Biochemist: Our starting design is an antibody Fv against a bacteriocin immunity protein from Lactiplantibacillus.

Target: MTTTAADLLQAIDTAYNDAEIQAEPELKERLMTAAKQLGDKKDYHKVAAELSQALKYWGMAHLHGPKALDAVYEATIEASRGLAYQKPYSTPKKA

Starting design: VH: QVQLVQSGAEVKKPGASVKVSCKAFGYTFTDYYIHWVRQAPGQGLEWVGWIDPDLDLANYAQKFQGRVTMTRDTSISTAYMELSRLRSDDTAVYYCARHRRFKGGFNIWGQGTMVTVSS VL: DIQMTQSPSSVSASVGDRVTIACRASESISNNLNWYQQRPGKAPQLLIYAASSLQSGVPSRFSGSGSGTDFTLTINSLQPEDFATYYCQQSYKLRATFGGGTKLEIK

Predicted complex (target, then binder):
């Protein structure tokens, strides 16, 4: 287990237990799904990328969000680039 | 340094369209929302709409529905606002502004683009 | 859309004074209110977000308070650079809306 995968799971767990996030059924479901996928040993870079996309779509429906989303969102961004860190940056950058 | 740089002033006749550009520097363009806010001479701030440059999704103030389109070109880190069927009360300075997802306010603003609509 | 009402529309004050500016929302927005400063001829700048959180680089003489529908921006010990127009803005519902502004003028 790399530190990046463990960091992602920790961030998901912390956000899931936040009271404001517990009041948001869609956020709870997305975080639970991601945690289950990590427990099933799915590729954590892919899990992070899918979770970050779901959070972005949720964000377009909400001008604001629970404060706890900030940390888990950043963790999904970092983990979606974890494979590139293990290799010199091979992911194409957008202008 | 983080900044937003807008296209130059425009003079238009009623019935025409205008397209204002907003180029981002110093940050990952697709990580932040872009808002458009206008200010008529001597008046307050009026929100026009916003776009998520990554999803290419926009929402507009009701007043502008059907007349405004917000787009972007991620290859050049540029957002656009196009306003059609211009009328004299569309004369204003148009600002773009950056907004971090999920928190905060509009923390970086462009310099503004004056659009003058006159017969 | 949520209507934002600012008062007063203008205020005259001297350097060193304490000024308060009020903002009222047409419905509860919890703490989802931002304050902006706009100096003449310049773009607005974010002062306060989430009703009371100071944006990085903003002097501590600025403070915000309130929740629900009633919000206040307070400027303690006015400085010459504080003479500007101030706007509140709700960040609770799409479509974001601004108050009408408060012009702070030197007495």
């Amino acid at each position: 287990m790399t530190t990046t995968a463990a960091d992602l799971l920790q961030a998901i767990d912390t956000a899931y237990n936040d009271a404001e996030i517990q009041a948001e059924p869609e956020l709870k479901e997305r975080l639970m799904t991601a945690a289950k996928q990590l427990g099933d040993k799915k590729d954590y870079h892919k899990v992070a990328a899918e979770l970050s996309q779901a959070l972005k779509y949720w964000g377009m429906a909400h001008l604001h969000g629970p404060k706890a989303l900030d940390a888990v969102y950043e963790a999904t961004i970092e983990a979606s680039r974890g494979l590139a860190y293990q290799k010199p940056y091979s992911t194409p950058k957008k202008a | 340094q983080v900044q937003l740089v807008q296209s130059g002033a425009e003079v238009k006749k009623p019935g025409a369209s205008v397209k204002v550009s907003c180029k981002a520097f110093g940050y990952t363009f697709t990580d932040y929302y872009i808002h458009w806010v206008r200010q008529a001479p001597g008046q307050g701030l009026e929100w026009v709409g916003w776009i998520d440059p990554d999803l290419d999704l926009a929402n507009y103030a009701q007043k502008f529905q059907g007349r405004v389109t917000m787009t972007r070109d991620t290859s050049i880190s540029t957002a656009y606002m196009e306003l059609s069927r211009l009328r004299s009360d569309d004369t204003a300075v148009y600002y773009c502004a950056r907004h971090r997802r999920f928190k905060g306010g509009f923390n970086i603003w462009g310099q503004g683009t004056m659009v003058t609509v006159s017969s | 859309d949520i209507q934002m009402t600012q008062s007063p529309s203008s205020v005259s004050a001297s350097v060193g004074d304490r000024v308060t500016i009020a903002c009222r929302a047409s419905e509860s927005i919890s703490n989802n209110l931002n304050w902006y400063q706009q100096r003449p001829g310049k773009a607005p700048q974010l002062l306060i977000y989430a009703a009371s959180s100071l944006q990085s680089g903003v002097p501590s003489r600025f403070s915000g308070s309130g929740s629900g529908t009633d919000f206040t921006l307070t400027i303690n010990s006015l400085q010459p650079e504080d003479f500007a127009t101030y706007y509140c803005q709700q960040s609770y519902k799409l479509r974001a809306t601004f108050g009408g502004g408060t012009k702070l003028e030197i007495k």

How does it sit?

Structural biologist: Every structure and effect here is predicted, and none is measured. HC and LC mark the binder's heavy and light chains, each numbered sequentially; unprefixed residues are the target's.

The site is mostly helical. HC Y33, HC W50 and HC D52 gather around M60, while HC D54 pairs with K56. In CDR-H3, HC F102 lies against a largely nonpolar patch, and HC R100 and HC K103 pair with D70. The light chain meets the loop residues L63 and H64.

Biochemist: Briefly, LC N32L and binding?

Structural biologist: No real effect is predicted, so the start remains the running best. Asparagine and leucine both rest against H64 from CDR-L1, suggesting that this contact doesn't require an amide.

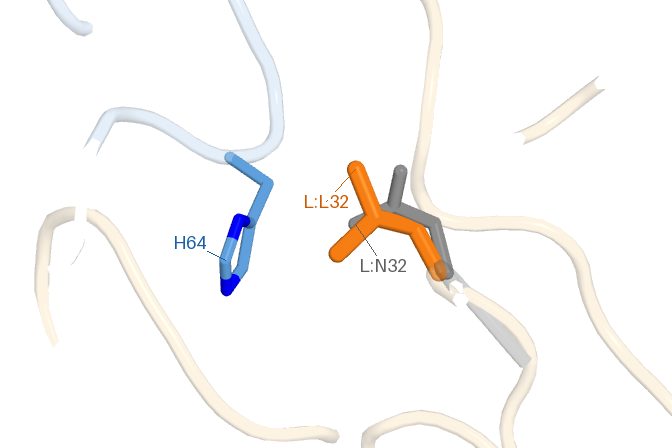
LC N32L beside H64, with the old side chain gray, the new one orange and the target's residues blue. The close-ups each come from a single predicted structure, whose polar contacts are dashed; a bond that most other predictions lack is treated as absent in the text.

Biochemist: Does HC L55S tend to improve or spoil binding?

Structural biologist: It tends to spoil it, in the predictions. This CDR-H2 leucine lies against K56 and Y57, whereas the serine design has no reliable pose. Serine is probably too small and polar to cover them.

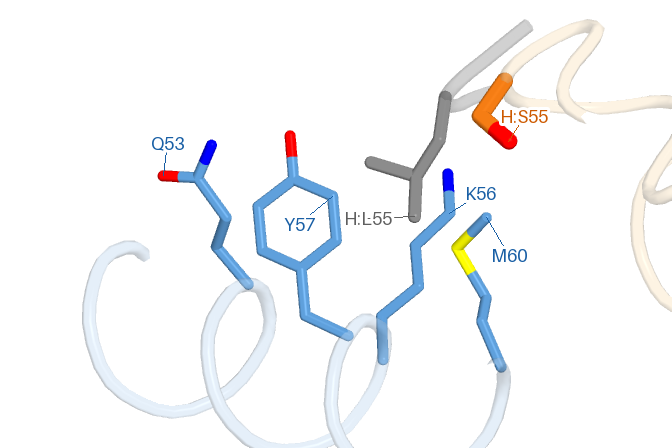
HC L55S with target Q53, K56, Y57 and M60.

Biochemist: Would HC F102T make a stronger or weaker candidate?

Structural biologist: Weaker, by prediction. The phenylalanine touches the target's L55, W58, G59, L69 and Y73. With threonine the binder can't be placed confidently, perhaps because so short a side chain cannot span that patch.

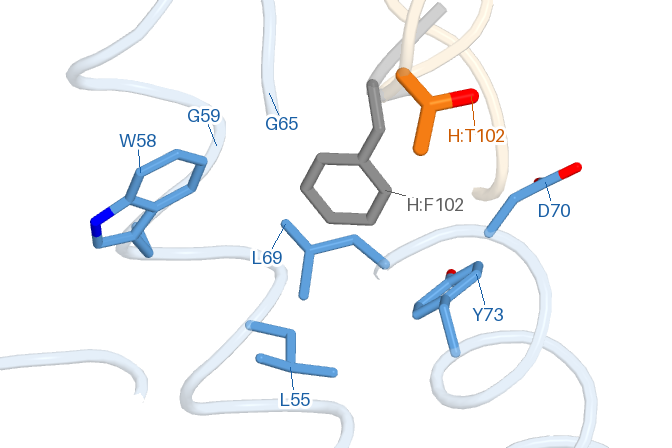
HC F102T overlaid on the earlier pose, with target L55, W58, G59, L69 and Y73.

Biochemist: Assume HC R100Y is introduced. Is binding predicted to drop?

Structural biologist: Yes, it's predicted to drop. Arginine forms salt bridges with D70 and E74, which neutral tyrosine cannot. That is the likely cost, though the new design's placement is uncertain.

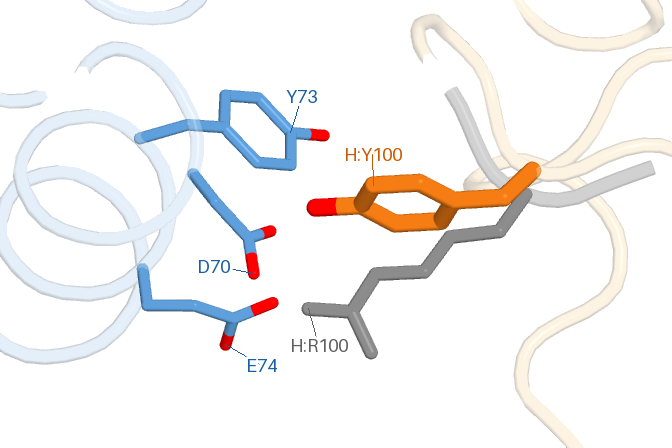
HC R100Y overlaid on the earlier pose, with target D70, Y73 and E74.

Biochemist: How would you rate HC H99W?

Structural biologist: Most likely harmful to predicted binding. This CDR-H3 histidine only grazes L63, and tryptophan yields no dependable pose. So slight a contact doesn't explain the loss.

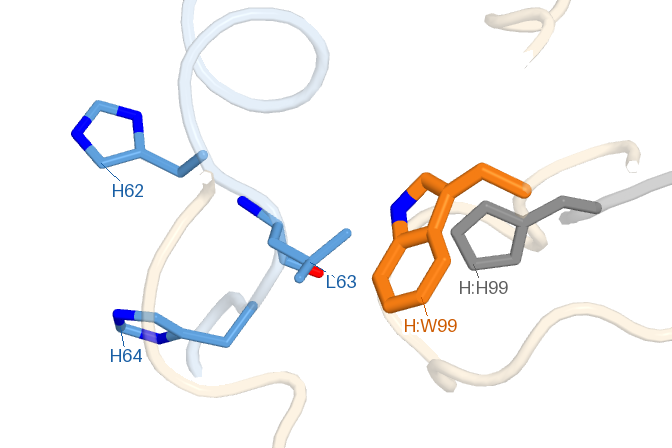
HC H99W with target H62, L63 and H64.

Biochemist: In short, HC D52V and binding?

Structural biologist: It impairs it, as modelled. The CDR-H2 aspartate sits against M60; with valine, no convincing arrangement emerges. Valine might seem a natural partner for methionine, but the carboxylate may help organize the binder's loop.

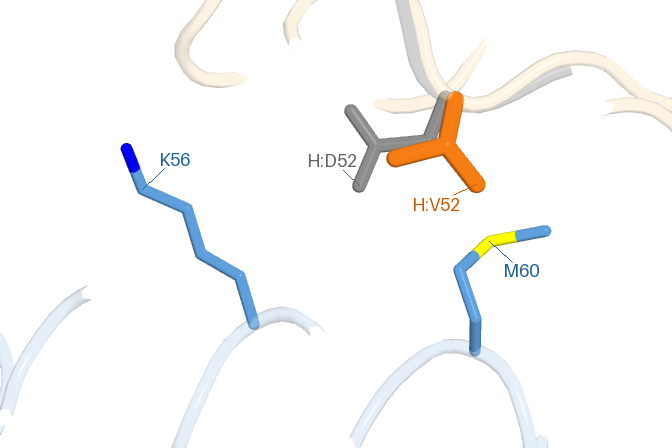
HC D52V overlaid on the earlier pose, with target K56 and M60.

Biochemist: Can you tell me whether HC L55Y helps or spoils binding?

Structural biologist: It's expected to spoil it. Leucine's fit against K56 and Y57 gives way to an uncertain pose. Since serine also loses, I infer a preference for moderate size and nonpolar character.

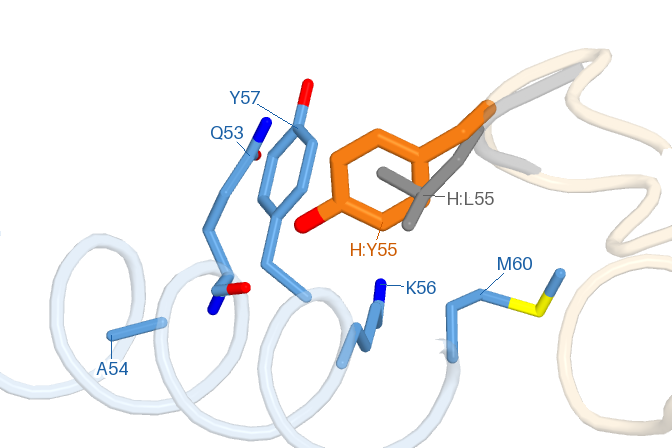
HC L55Y overlaid on the earlier pose, with target Q53, K56, Y57 and M60.

Biochemist: Is the HC H99L design a stronger or weaker candidate?

Structural biologist: Weaker, the prediction suggests. Histidine merely brushes L63, and leucine, like tryptophan, leaves the docking unresolved. Histidine may support the shape of CDR-H3, though the contacts don't show that.

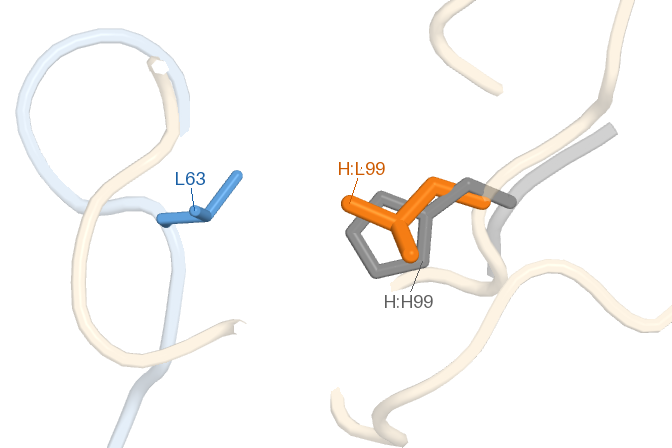
HC H99L overlaid on the earlier pose, with target L63.

Biochemist: Suppose we have HC F102R. Does predicted binding fall?

Structural biologist: Yes, it's predicted to fall. The ring against L69 and Y73 is gone, and no trustworthy pose remains. A flexible, charged side chain presumably suits that nonpolar surface poorly.

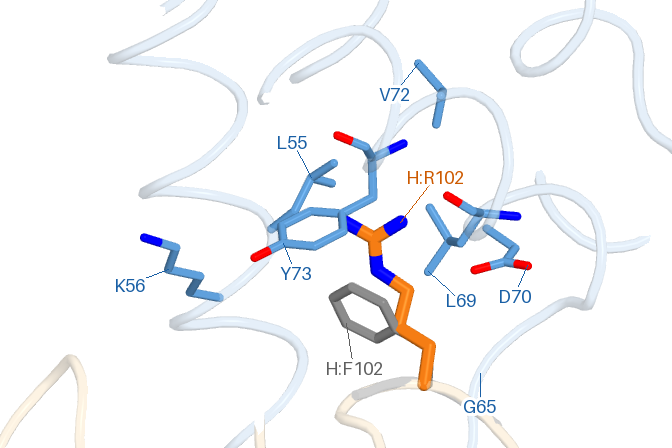
HC F102R overlaid on the earlier pose, with target L55, L69, D70 and Y73.

Biochemist: Rate HC N59L for binding.

Structural biologist: Probably harmful, going by the model. This CDR-H2 asparagine hardly reaches M60, and the leucine design finds no clear placement. The contacts leave the reason open.

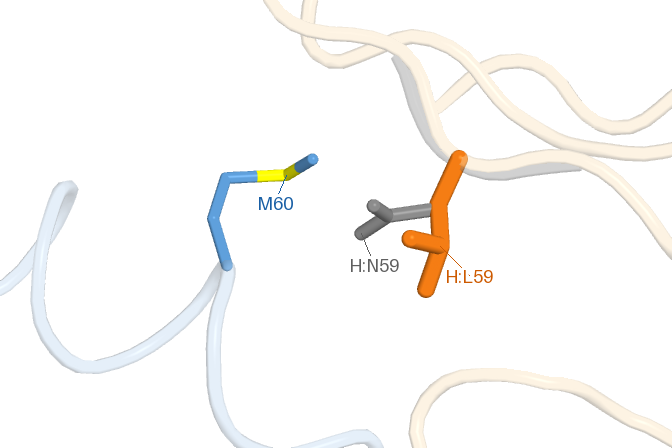
HC N59L overlaid on the earlier pose, with target M60.

Biochemist: Briefly, HC K103R?

Structural biologist: It greatly improves predicted binding and becomes the running best. Lysine rests against D70 and forms a salt bridge with it; arginine keeps the bridge and lies along K67. Elsewhere, LC S91 gains a backbone-to-backbone hydrogen bond with H64, while HC Y33 loses its bond to the G59 backbone. Arginine's longer reach and broader charged group may let it hold D70 while covering neighbouring surface.

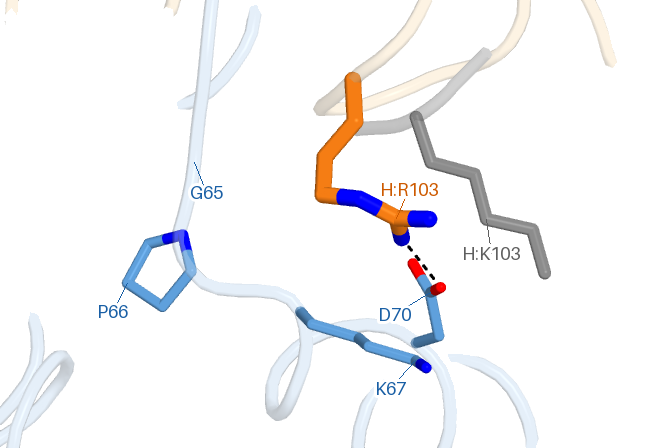
HC K103R with target G65, P66, K67 and D70.

Biochemist: On that background, does HC F102G tend to improve or spoil binding?

Structural biologist: It's predicted to spoil it badly. In the running best, phenylalanine contacts G59, L69 and Y73, and its backbone hydrogen-bonds to that of G65. The glycine design has no credible pose, plausibly because it vacates the patch and loosens the loop.

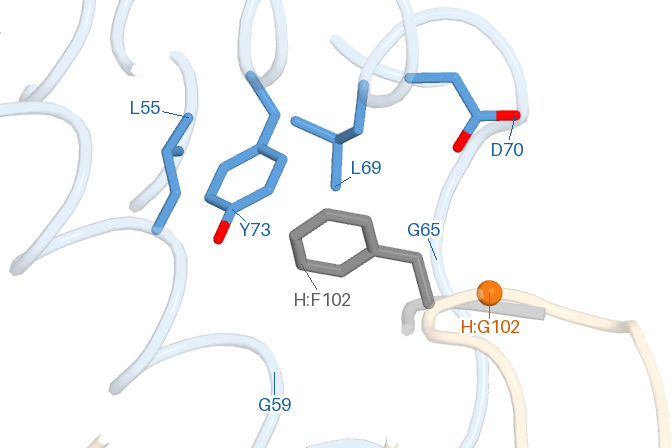
HC F102G overlaid on the earlier pose, with target G59, G65, L69 and Y73.

Biochemist: Would HC L55I be stronger or weaker?

Structural biologist: Stronger, as computed, so it joins HC K103R in the running best. Isoleucine touches K56 and Y57 just as leucine does. HC R101 gains a hydrogen bond to Y73, while HC F102 loses contact with the target's L55, and the bond between LC S91 and H64 disappears. Branching nearer the backbone may adjust the fit while preserving size and nonpolar character.

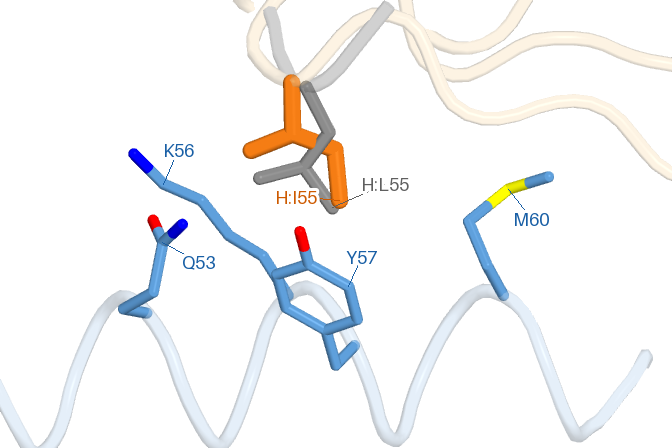
HC L55I with target Q53, K56, Y57 and M60.

Biochemist: Assume LC R95P is added. Is binding predicted to drop?

Structural biologist: No, it's predicted to rise, and this becomes the running best. Neither residue makes steady contact with the target, so the effect looks indirect. Proline restricts the backbone and might hold CDR-L3 in a useful shape.

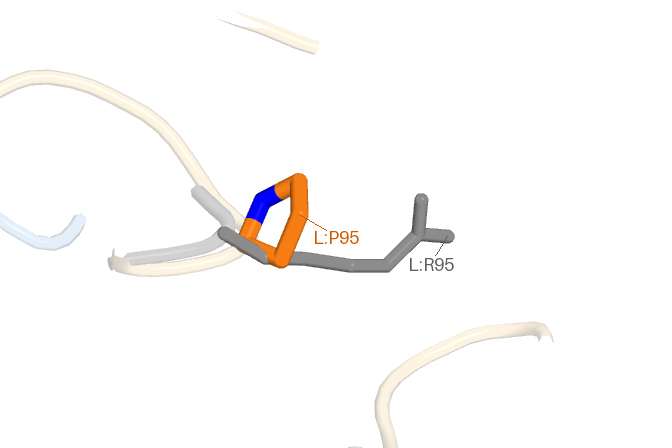
LC R95P, with no target residue near enough to be drawn.

Biochemist: How does HC R103E rate?

Structural biologist: Very harmful, by prediction. Arginine's salt bridge to D70 and contact with K67 give way to a negative charge beside D70, which probably repels it. HC F102 loses its G59 contact and G65 hydrogen bond, and LC L94 leaves A61. New packing of HC D54 against K56 and HC F102 against the target's L55 doesn't compensate.

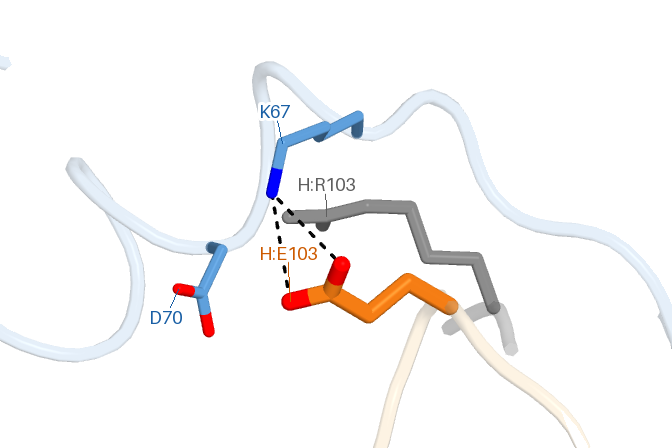
HC R103E with target K67 and D70, the old binder overlaid on the new pose.

Biochemist: In brief, LC Q90R and binding?

Structural biologist: It impairs modelled binding. Either side chain only skims L63 from CDR-L3. HC H99 gains contact with L63, and HC F102 with the target's L55 and W58, but LC L94 loses A61. Arginine may disturb the light-chain loop; added contacts need not mean a better design.

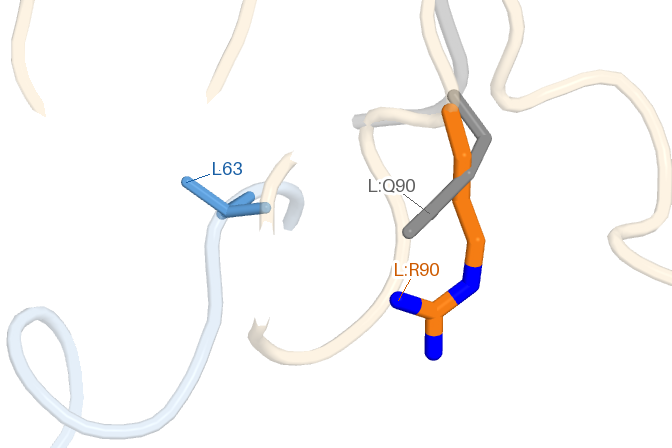
LC Q90R with target L63.

Biochemist: Does HC I51R tend to help or spoil binding?

Structural biologist: It tends to spoil it, according to the model. Both residues scarcely meet M60, and HC F102 gains contact with the target's L55, which doesn't explain the decline. A charge here might upset the packing that supports CDR-H2.

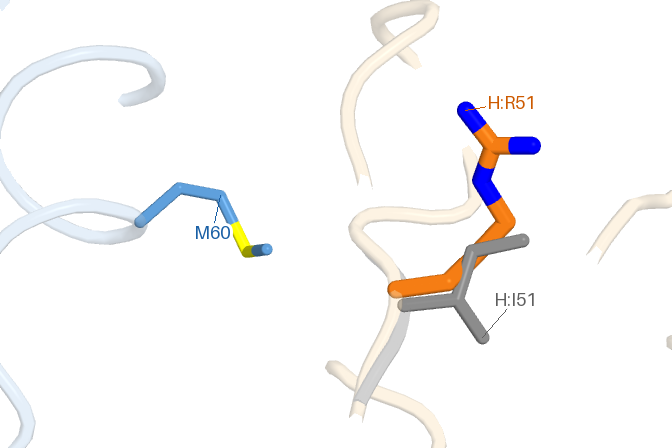
HC I51R with target M60.

Biochemist: Which design is best overall?

Structural biologist: The one carrying HC L55I/K103R and LC R95P. Its predicted binding is far better than the start's, and its interface is modelled with confidence.

Final design: VH: QVQLVQSGAEVKKPGASVKVSCKAFGYTFTDYYIHWVRQAPGQGLEWVGWIDPDIDLANYAQKFQGRVTMTRDTSISTAYMELSRLRSDDTAVYYCARHRRFRGGFNIWGQGTMVTVSS VL: DIQMTQSPSSVSASVGDRVTIACRASESISNNLNWYQQRPGKAPQLLIYAASSLQSGVPSRFSGSGSGTDFTLTINSLQPEDFATYYCQQSYKLPATFGGGTKLEIK

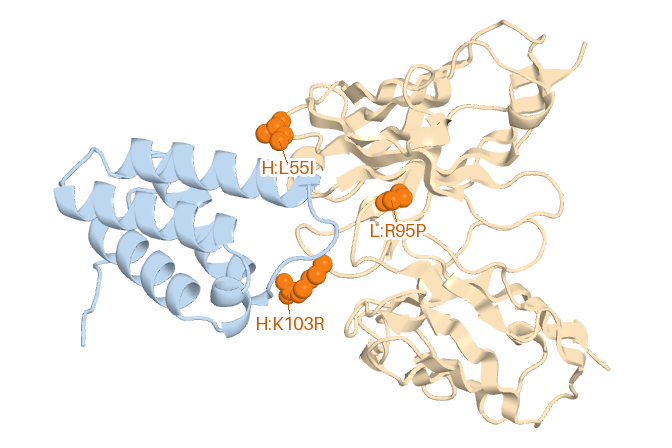
The whole final complex, target pale blue and binder pale orange, with the side chains changed from the start as orange spheres.

Biochemist: So what does this target want from a binder?

Structural biologist: The predictions favor positive charge facing D70, from HC R100 and HC R103, with arginine preferred to lysine at the latter. Alongside, they favor the aromatic HC F102 against G59, L69 and Y73, while HC R101 hydrogen-bonds to Y73.

Over K56 and Y57 they favor a medium, branched, nonpolar side chain, HC I55, beside the salt bridge from HC D54. HC Y33, HC W50, HC D52 and HC L57 surround M60, whose backbone hydrogen-bonds to HC N59. LC N32 and LC Y92 meet H64, and LC L94 covers A61 and L63, with proline preferred next to it.

They argue against negative charge beside D70, removing the HC F102 ring, and putting serine or tyrosine in place of HC I55. They also discourage hydrophobic replacements for HC D52, HC N59 or HC H99, and arginine in place of HC I51 or LC Q90: little contact with the target doesn't make a position free to change.